# Mutating a minibinder against a phosphoribosyltransferase domain

The target is a phosphoribosyltransferase domain-containing protein from Acidobacteriota.

Target sequence: MGTVSEDKREQVRCRRCDEDAFSAARACGVYEGALRASVLLLKRQPQLCRKVIDLLVKSQQQYPLSAATRIVPVPLHPEREKARGFNQALVIGRELARATSLPLDEVSVVRAHHTQRHRAGMDAKDRRETVENAFRVTYPGLLAGERVLLVDDVFTTGATVSSCAKTLLEAGAAEVFVLTIARPLRY

Starting binder: HHNYDNLTPAELRRLARREGISSRNIAIVMDIYREDGLSGRDIRAFIEIFQAQNGGDSDFDWYRR

Co-folded model of the target and the binder:
């Protein structure tokens, strides 16, 4: 029995596109085997294997992601970035920008740091989820009219990327597409 | 092709050395093994990834592993 899987690079759609702010989401493939190993390595070192970079480029070159005009990495929570020493999404964004010549925008979107007063009626779960996925745009002029390619390592529920995409659209982006290395078969 | 399921940590370390993986990269793999667990498929994939980083081409099918 040779290698188990065929080419598992699949076009990934969100489970409910009407609720998500992004126009399309794609992964290079399923979160298993070499792609899972690559994601796990990326959590330990700020490097991507050439083959993963090539897969990301191939995915970006296909419709509708080929219409992207600007790459934006999903910001990592500051506490996690400090502990890890880098943002994996930025590593992905840098390699993709270099290979595609698309501009990398690592500055316009950040995680919201400040805890805001809770609205009346919010329970503890809703408060934590709101803070966890809060984003803010600091340079909206760089996003105006852009078709943003939002990059991250793994697409699971899409909650983080959808929240980030909503923030980008509210700041003036024309569209948001999502590209990740991998997505689990079921989440 | 070897089945790398059920390797002990010592066996995994020995395998990685035998495959020419650097001490630094072995430490990374052992750290991942402790935190996340590794299947035989994962171990095979790590070997191929690190061998590809050394500049050699590989017959390993990235899409399937």
């Amino acid at each position: 029995m040779g290698t188990v899987s065929e080419d598992k690079r699949e076009q990934v759609r969100c489970r409910r596109c009407d609720e998500d702010a992004f126009s399309a989401a794609r992964a290079c493939g399923v979160y298993e085997g070499a792609l899972r190993a690559s994601v796990l390595l990326l959590k330990r070192q700020p490097q991507l294997c050439r083959k993963v970079i090539d897969l990301l480029v191939k995915s970006q070159q296909q419709y509708p992601l080929s219409a992207a005009t600007r790459i934006v990495p999903v910001p990592l929570h500051p506490e996690r970035e400090k502990a890890r020493g880098f943002n994996q999404a930025l590593v992905i964004g840098r390699e993709l920008a270099r290979a595609t010549s698309l501009p990398l925008d690592e500055v316009s979107v950040v995680r919201a740091h400040h805890t805001q007063r809770h609205r009346a009626g919010m329970d503890a779960k809703d408060r934590r989820e709101t803070v966890e996925n809060a984003f803010r745009v600091t340079y909206p002029g760089l996003l105006a009219g852009e078709r943003v390619l939002l990059v991250d390592d793994v697409f699971t529920t899409g909650a983080t990327v959808s929240s980030c995409a909503k923030t980008l659209l509210e700041a003036g982006a024309a569209e948001v597409f999502v590209l990740t290395i991998a997505r689990p078969l079921r989440y | 092709h070897h089945n790398y399921d059920n390797l002990t940590p010592a066996e995994l370390r020995r395998l990685a050395r035998r495959e020419g993986i650097s001490s630094r990269n072995i430490a990374i793999v052992m750290d991942i093994y402790r935190e996340d667990g590794l299947s035989g498929r994962d171990i095979r994939a790590f070997i191929e990834i690190f061998q590809a980083q050394n500049g050699g081409d590989s017959d390993f099918d990235w899409y399937r592993r």

All structures and outcomes here come from computational predictions assessed at the binding interface, not from measurements.

Trial 1. Phe46Tyr, in the binder's third helix, is predicted to impair binding relative to the starting design. Phe46 rests against the target's Ala37, Leu40 and Leu41, a nonpolar patch on a helix, whereas the tyrosine variant cannot be placed reliably. The added hydroxyl may be costly to bury there. The starting design remains the current lead.

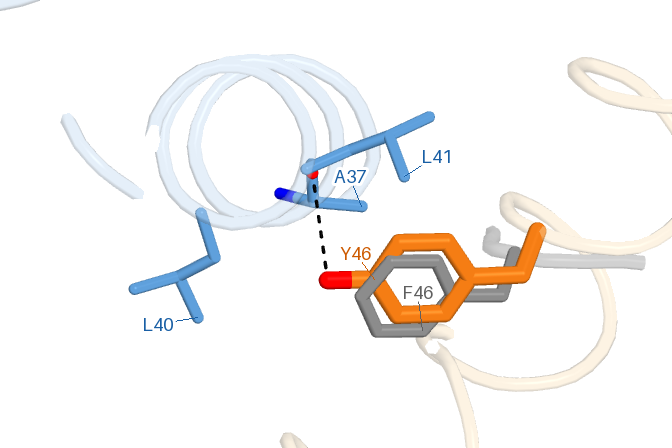
Phe46Tyr beside target Ala37, Leu40 and Leu41, with the old side chain in gray, the new one in orange and target residues in blue. Dashes in these pictures mark polar contacts in a single prediction; the text counts only contacts that most of the models share.

Trial 2. With Phe46Arg, the modelled interaction gets weaker. A charged group replaces the ring that covered the same patch, and no dependable binding arrangement emerges. Alanine and leucine side chains probably offer arginine little in return for the water it would shed.

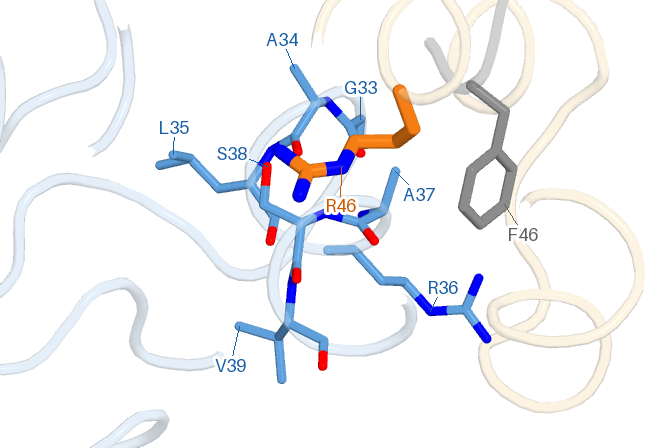
Phe46Arg, overlaid on the earlier design's pose, with target residues Gly33 through Val39.

Trial 3. Phe50Arg, one helical turn along, is predicted to impair binding. Phe50 touches target Leu41, while the variant's position is uncertain. This side of Leu41 also seems to prefer a nonpolar neighbor.

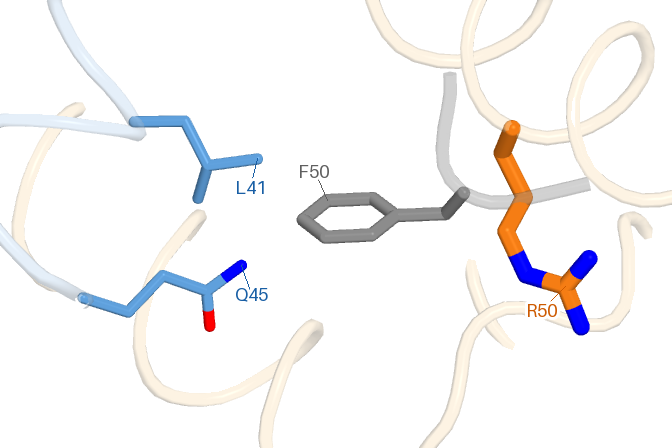
Phe50Arg with target Leu41 and Gln45.

Trial 4. Pairing Phe46Tyr with Tyr63His weakens the modelled interaction. Tyr63, in the binder's C-terminal loop, lies against target Leu55, but the double mutant's contacts cannot be read with confidence. Phe46Tyr is unfavorable alone, so the histidine's share is unknown.

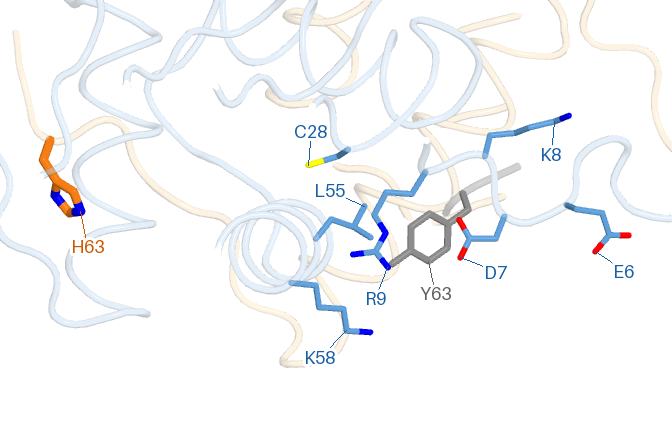
Tyr63His, overlaid on the earlier design's pose, with target residues including Cys28, Leu55 and Lys58.

Trial 5. Ala45Arg is predicted to impair binding. In the third helix, Ala45 sets its methyl group against target Ala34. The variant has no well-defined placement, possibly because a long, charged side chain cannot fit where the proteins approach so closely.

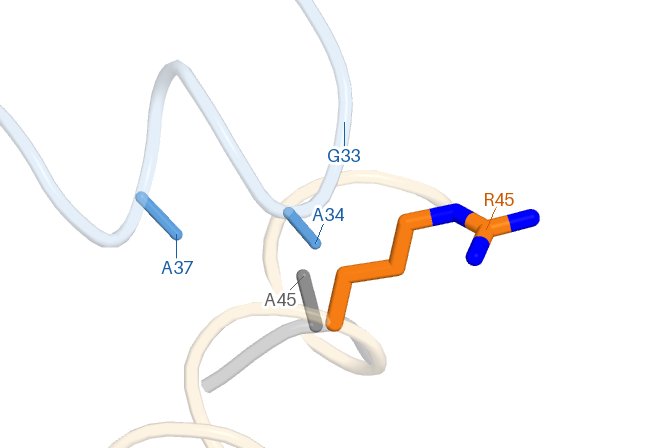
Ala45Arg with target Gly33, Ala34 and Ala37.

Trial 6. Asp31Ala and Phe46Asp together make the modelled interaction weaker. The first removes the charge behind a salt bridge from the binder's second helix to target Arg44. The second puts a carboxylate at the position facing the nonpolar patch. Either could explain why the binder no longer docks convincingly.

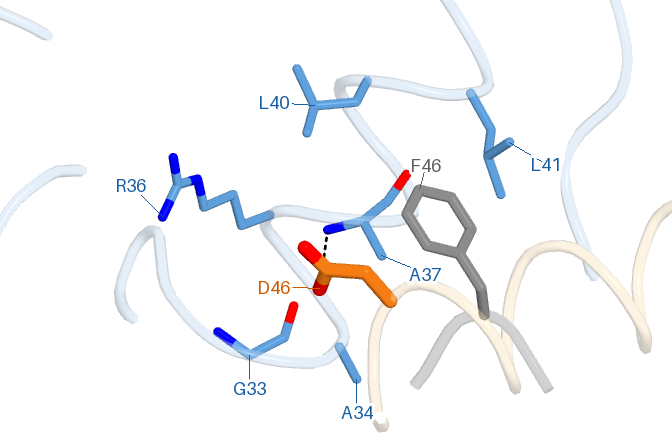
Phe46Asp with target residues including Ala37, Leu40 and Leu41.

Trial 7. The combination of Ile28Tyr and Tyr63Arg is predicted to impair binding. Ile28, in the second helix, leans on target Arg44 and Gln45, and Tyr63 on target Leu55. The new contacts are too uncertain to interpret, so extra bulk at one site and charge at the other both remain suspects.

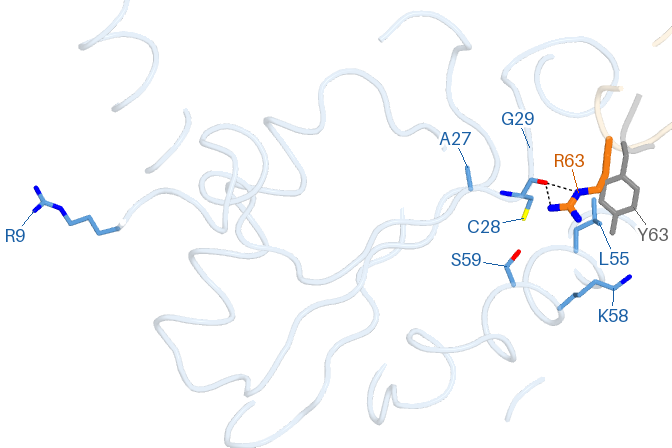
Tyr63Arg with target residues including Arg9, Leu55 and Lys58.

Trial 8. Ile32Glu weakens the modelled interaction. Ile32 reaches from the second helix to target Leu40, Leu41 and Arg44, and the variant finds no reliable fit. Glutamate could in principle pair with the arginine, but burying its charge beside two leucines probably costs more. The starting design is still the current lead.

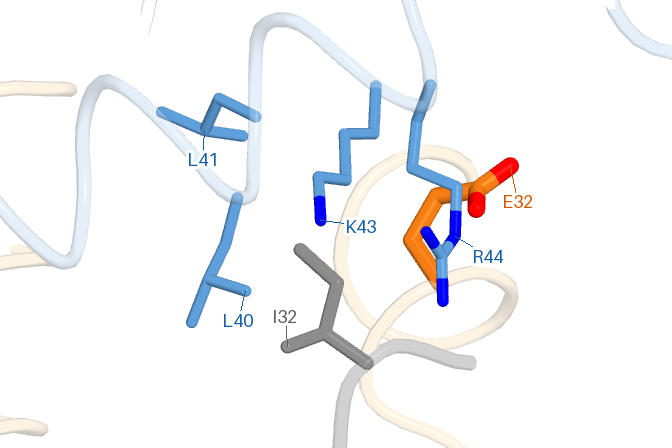
Ile32Glu, overlaid on the earlier design's pose, with target Leu40, Leu41, Lys43 and Arg44.

Trial 9. Asp42Glu is predicted to improve binding greatly. Asp42, in the third helix, forms a salt bridge with target Arg36. Glutamate keeps that bridge, adds a hydrogen bond to the backbone of target Gly33, and nestles against Gly33, Arg36 and Ala37. Its extra methylene appears to supply the necessary reach. The binder shifts, and its Arg41 loses a salt bridge to target Glu32. This variant becomes the current lead.

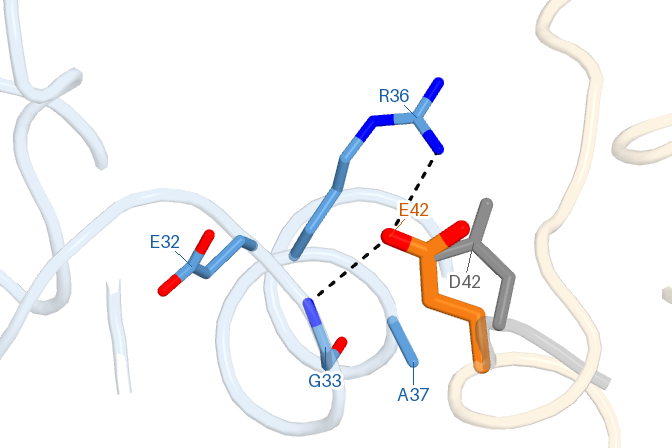
Asp42Glu with target Glu32, Gly33, Arg36 and Ala37.

Trial 10. Ser58Asp with Tyr63Phe leaves predicted binding about the same. In the current lead, neither loop residue touches the target consistently, and the new Asp58 does not either. Phe63 meets target Lys51 and Leu55, while binder Trp62 picks up target Lys51 and Val52. These extra contacts bring no clear benefit, and neither mutation is kept.

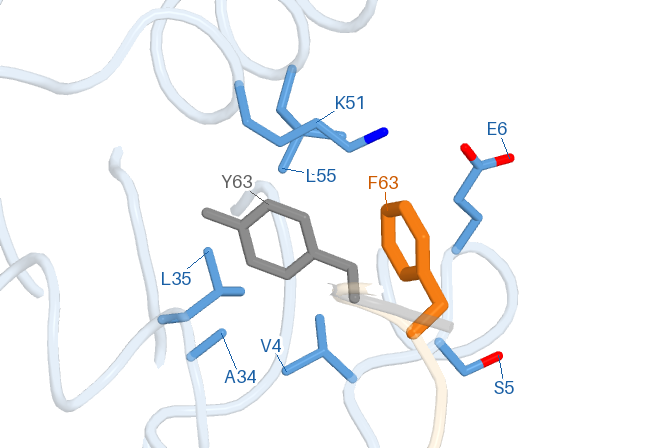
Tyr63Phe with target residues including Lys51 and Leu55.

Trial 11. After Glu35Asp, the modelled interaction is essentially unchanged. Both acids form a salt bridge from the second helix to target Arg44, and binder Trp62 gains contact with target Lys51. Length seems to matter less here than at position 42. The current lead keeps Glu35.

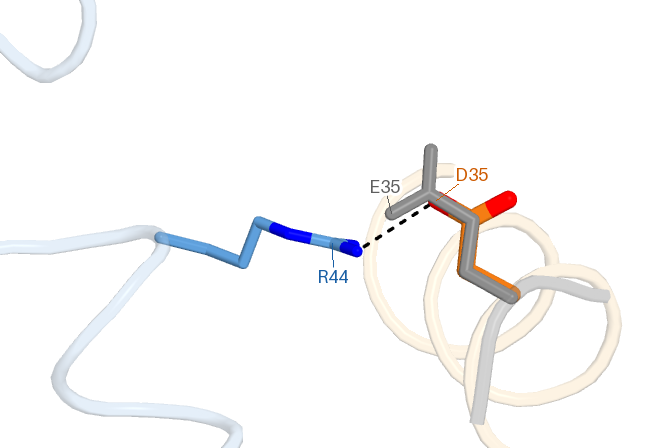
Glu35Asp with target Arg44.

Trial 12. Ala45Gly plus Tyr63Arg is predicted to impair binding. Alanine sits against target Ala34, whereas glycine only grazes Ala34 and Ala37. Position 63 has no lasting contact before or after. Binder Glu42 loses its contact with target Ala37, although binder Ile49 and Trp62 gain others. Glycine may leave a gap or loosen the helix, but its effect is not isolated. Both mutations are dropped.

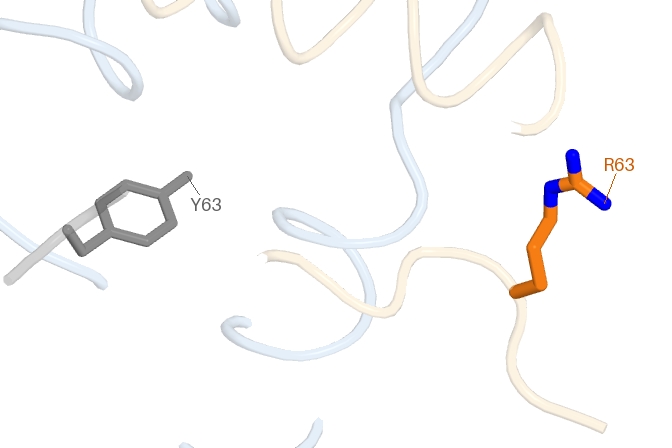
Tyr63Arg, with the old binder overlaid on the new pose and no target residue near enough to draw.

Trial 13. With Ile49Leu, the modelled interaction gets weaker. In the current lead, this third-helix isoleucine presses on target Cys49, while leucine only brushes Cys49 and Leu41. The two side chains are isomers, so the position of the branch probably decides the fit. Ile49 stays.

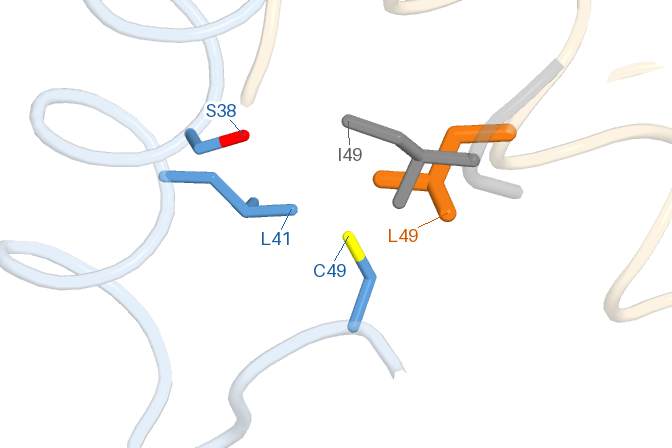
Ile49Leu with target Ser38, Leu41 and Cys49.

Trial 14. Phe46Leu and Gln53Arg, both in the third helix, make the modelled interaction much stronger. Leucine preserves the contacts with target Ala37 and Leu41, suggesting that position 46 needs a nonpolar side chain but can do without a ring. Arg53 retains glutamine's hydrogen bond to target Gln47, lies against that residue and adds a hydrogen bond to target Gln45. Binder Asn25 also gains a hydrogen bond to Gln45, Ile28 comes into contact with it, and Trp62 reaches target Lys51. The richer polar network may explain the gain, but neither mutation can be credited alone. Both join the current lead.

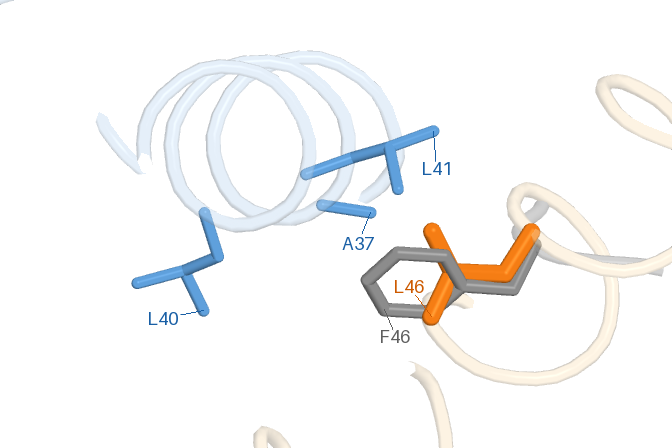
Phe46Leu with target Ala37, Leu40 and Leu41.

Trial 15. Ile28Asn is predicted to impair binding. Isoleucine spans target Arg44 and Gln45, but asparagine contacts only Arg44. Binder Asp31 now touches Arg44 without a salt bridge, and binder Ile49 loses target Leu41. Isoleucine's nonpolar bulk may help align these neighboring contacts, and it stays in the current lead.

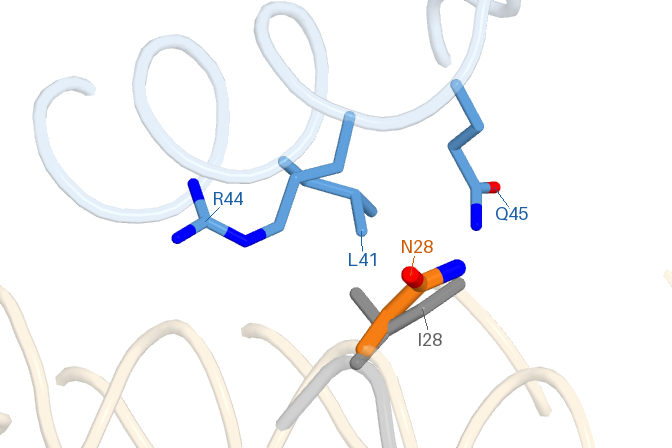
Ile28Asn with target Leu41, Arg44 and Gln45.

Trial 16. Asp36Pro weakens the modelled interaction sharply. Asp36, at the end of the second helix, makes a backbone hydrogen bond to target Arg36, touches Leu40 and forms a salt bridge with Arg44. Proline keeps only the hydrogen bond. Binder Asn25, Glu42 and Leu46 each lose a contact too, and gains at binder Glu35 and Arg41 do not compensate. The missing charge and proline's constrained backbone probably both contribute. The mutation is discarded.

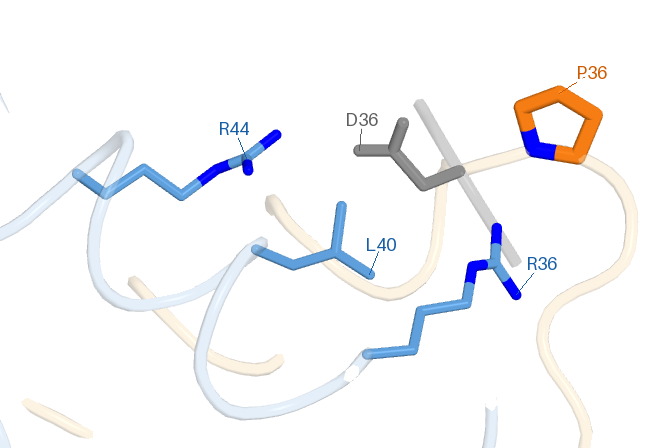
Asp36Pro with target Arg36, Leu40 and Arg44.

Trial 17. Tyr63Phe alone makes no appreciable difference to predicted binding. Either ring rests on target Leu55, which suggests that the hydroxyl adds little. The current lead keeps its tyrosine.

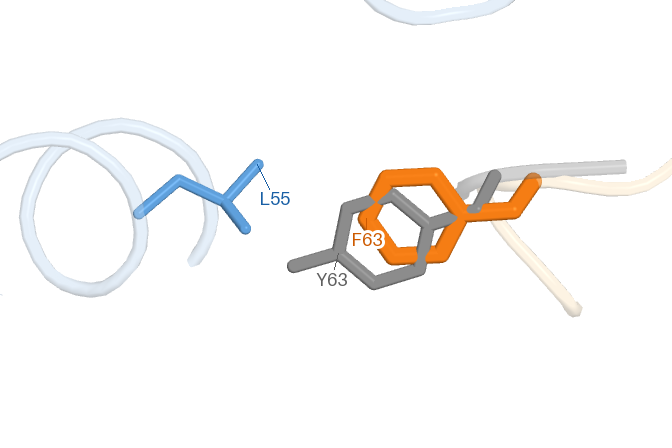
Tyr63Phe with target Leu55.

The best design overall comes from trial 14. It carries Asp42Glu, Phe46Leu and Gln53Arg, has a confidently modelled interface, and is predicted to bind far better than the starting design.

Final binder: HHNYDNLTPAELRRLARREGISSRNIAIVMDIYREDGLSGREIRALIEIFQARNGGDSDFDWYRR

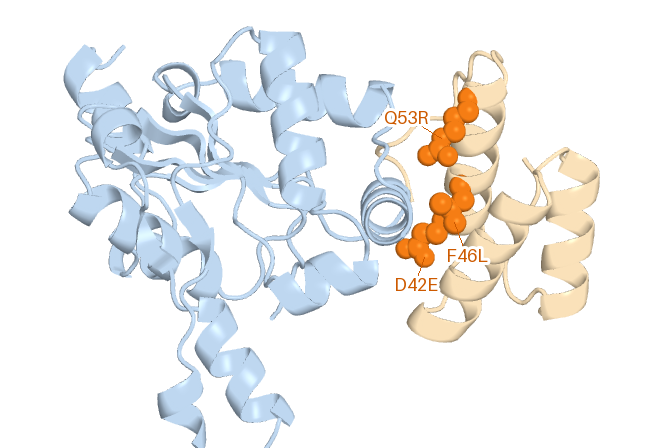
The final complex, with the target in pale blue, the binder in pale orange and the side chains changed by Asp42Glu, Phe46Leu and Gln53Arg as orange spheres.

For this target, the predictions favor a nonpolar center. Binder Ile32, Leu46, Ile49 and Phe50 cover target Ala37, Leu40, Leu41 and Cys49, with small Ala45 against target Ala34 and Ile28 against target Arg44 and Gln45.

Around that center, they favor polar side chains with suitable reach. Binder Glu42, the clearest single gain, engages target Arg36 and the Gly33 backbone. Binder Asp31 and Asp36 pair with target Arg44, while Arg53, tested only alongside Leu46, hydrogen-bonds to target Gln45 and Gln47. There is some latitude at binder position 35, which accepts either acid, and at 63, which accepts tyrosine or phenylalanine.

The predictions argue against charge at binder positions 32, 46 and 50, tyrosine at 46, arginine at 45, asparagine at 28, leucine at 49 and, most strongly, proline at 36.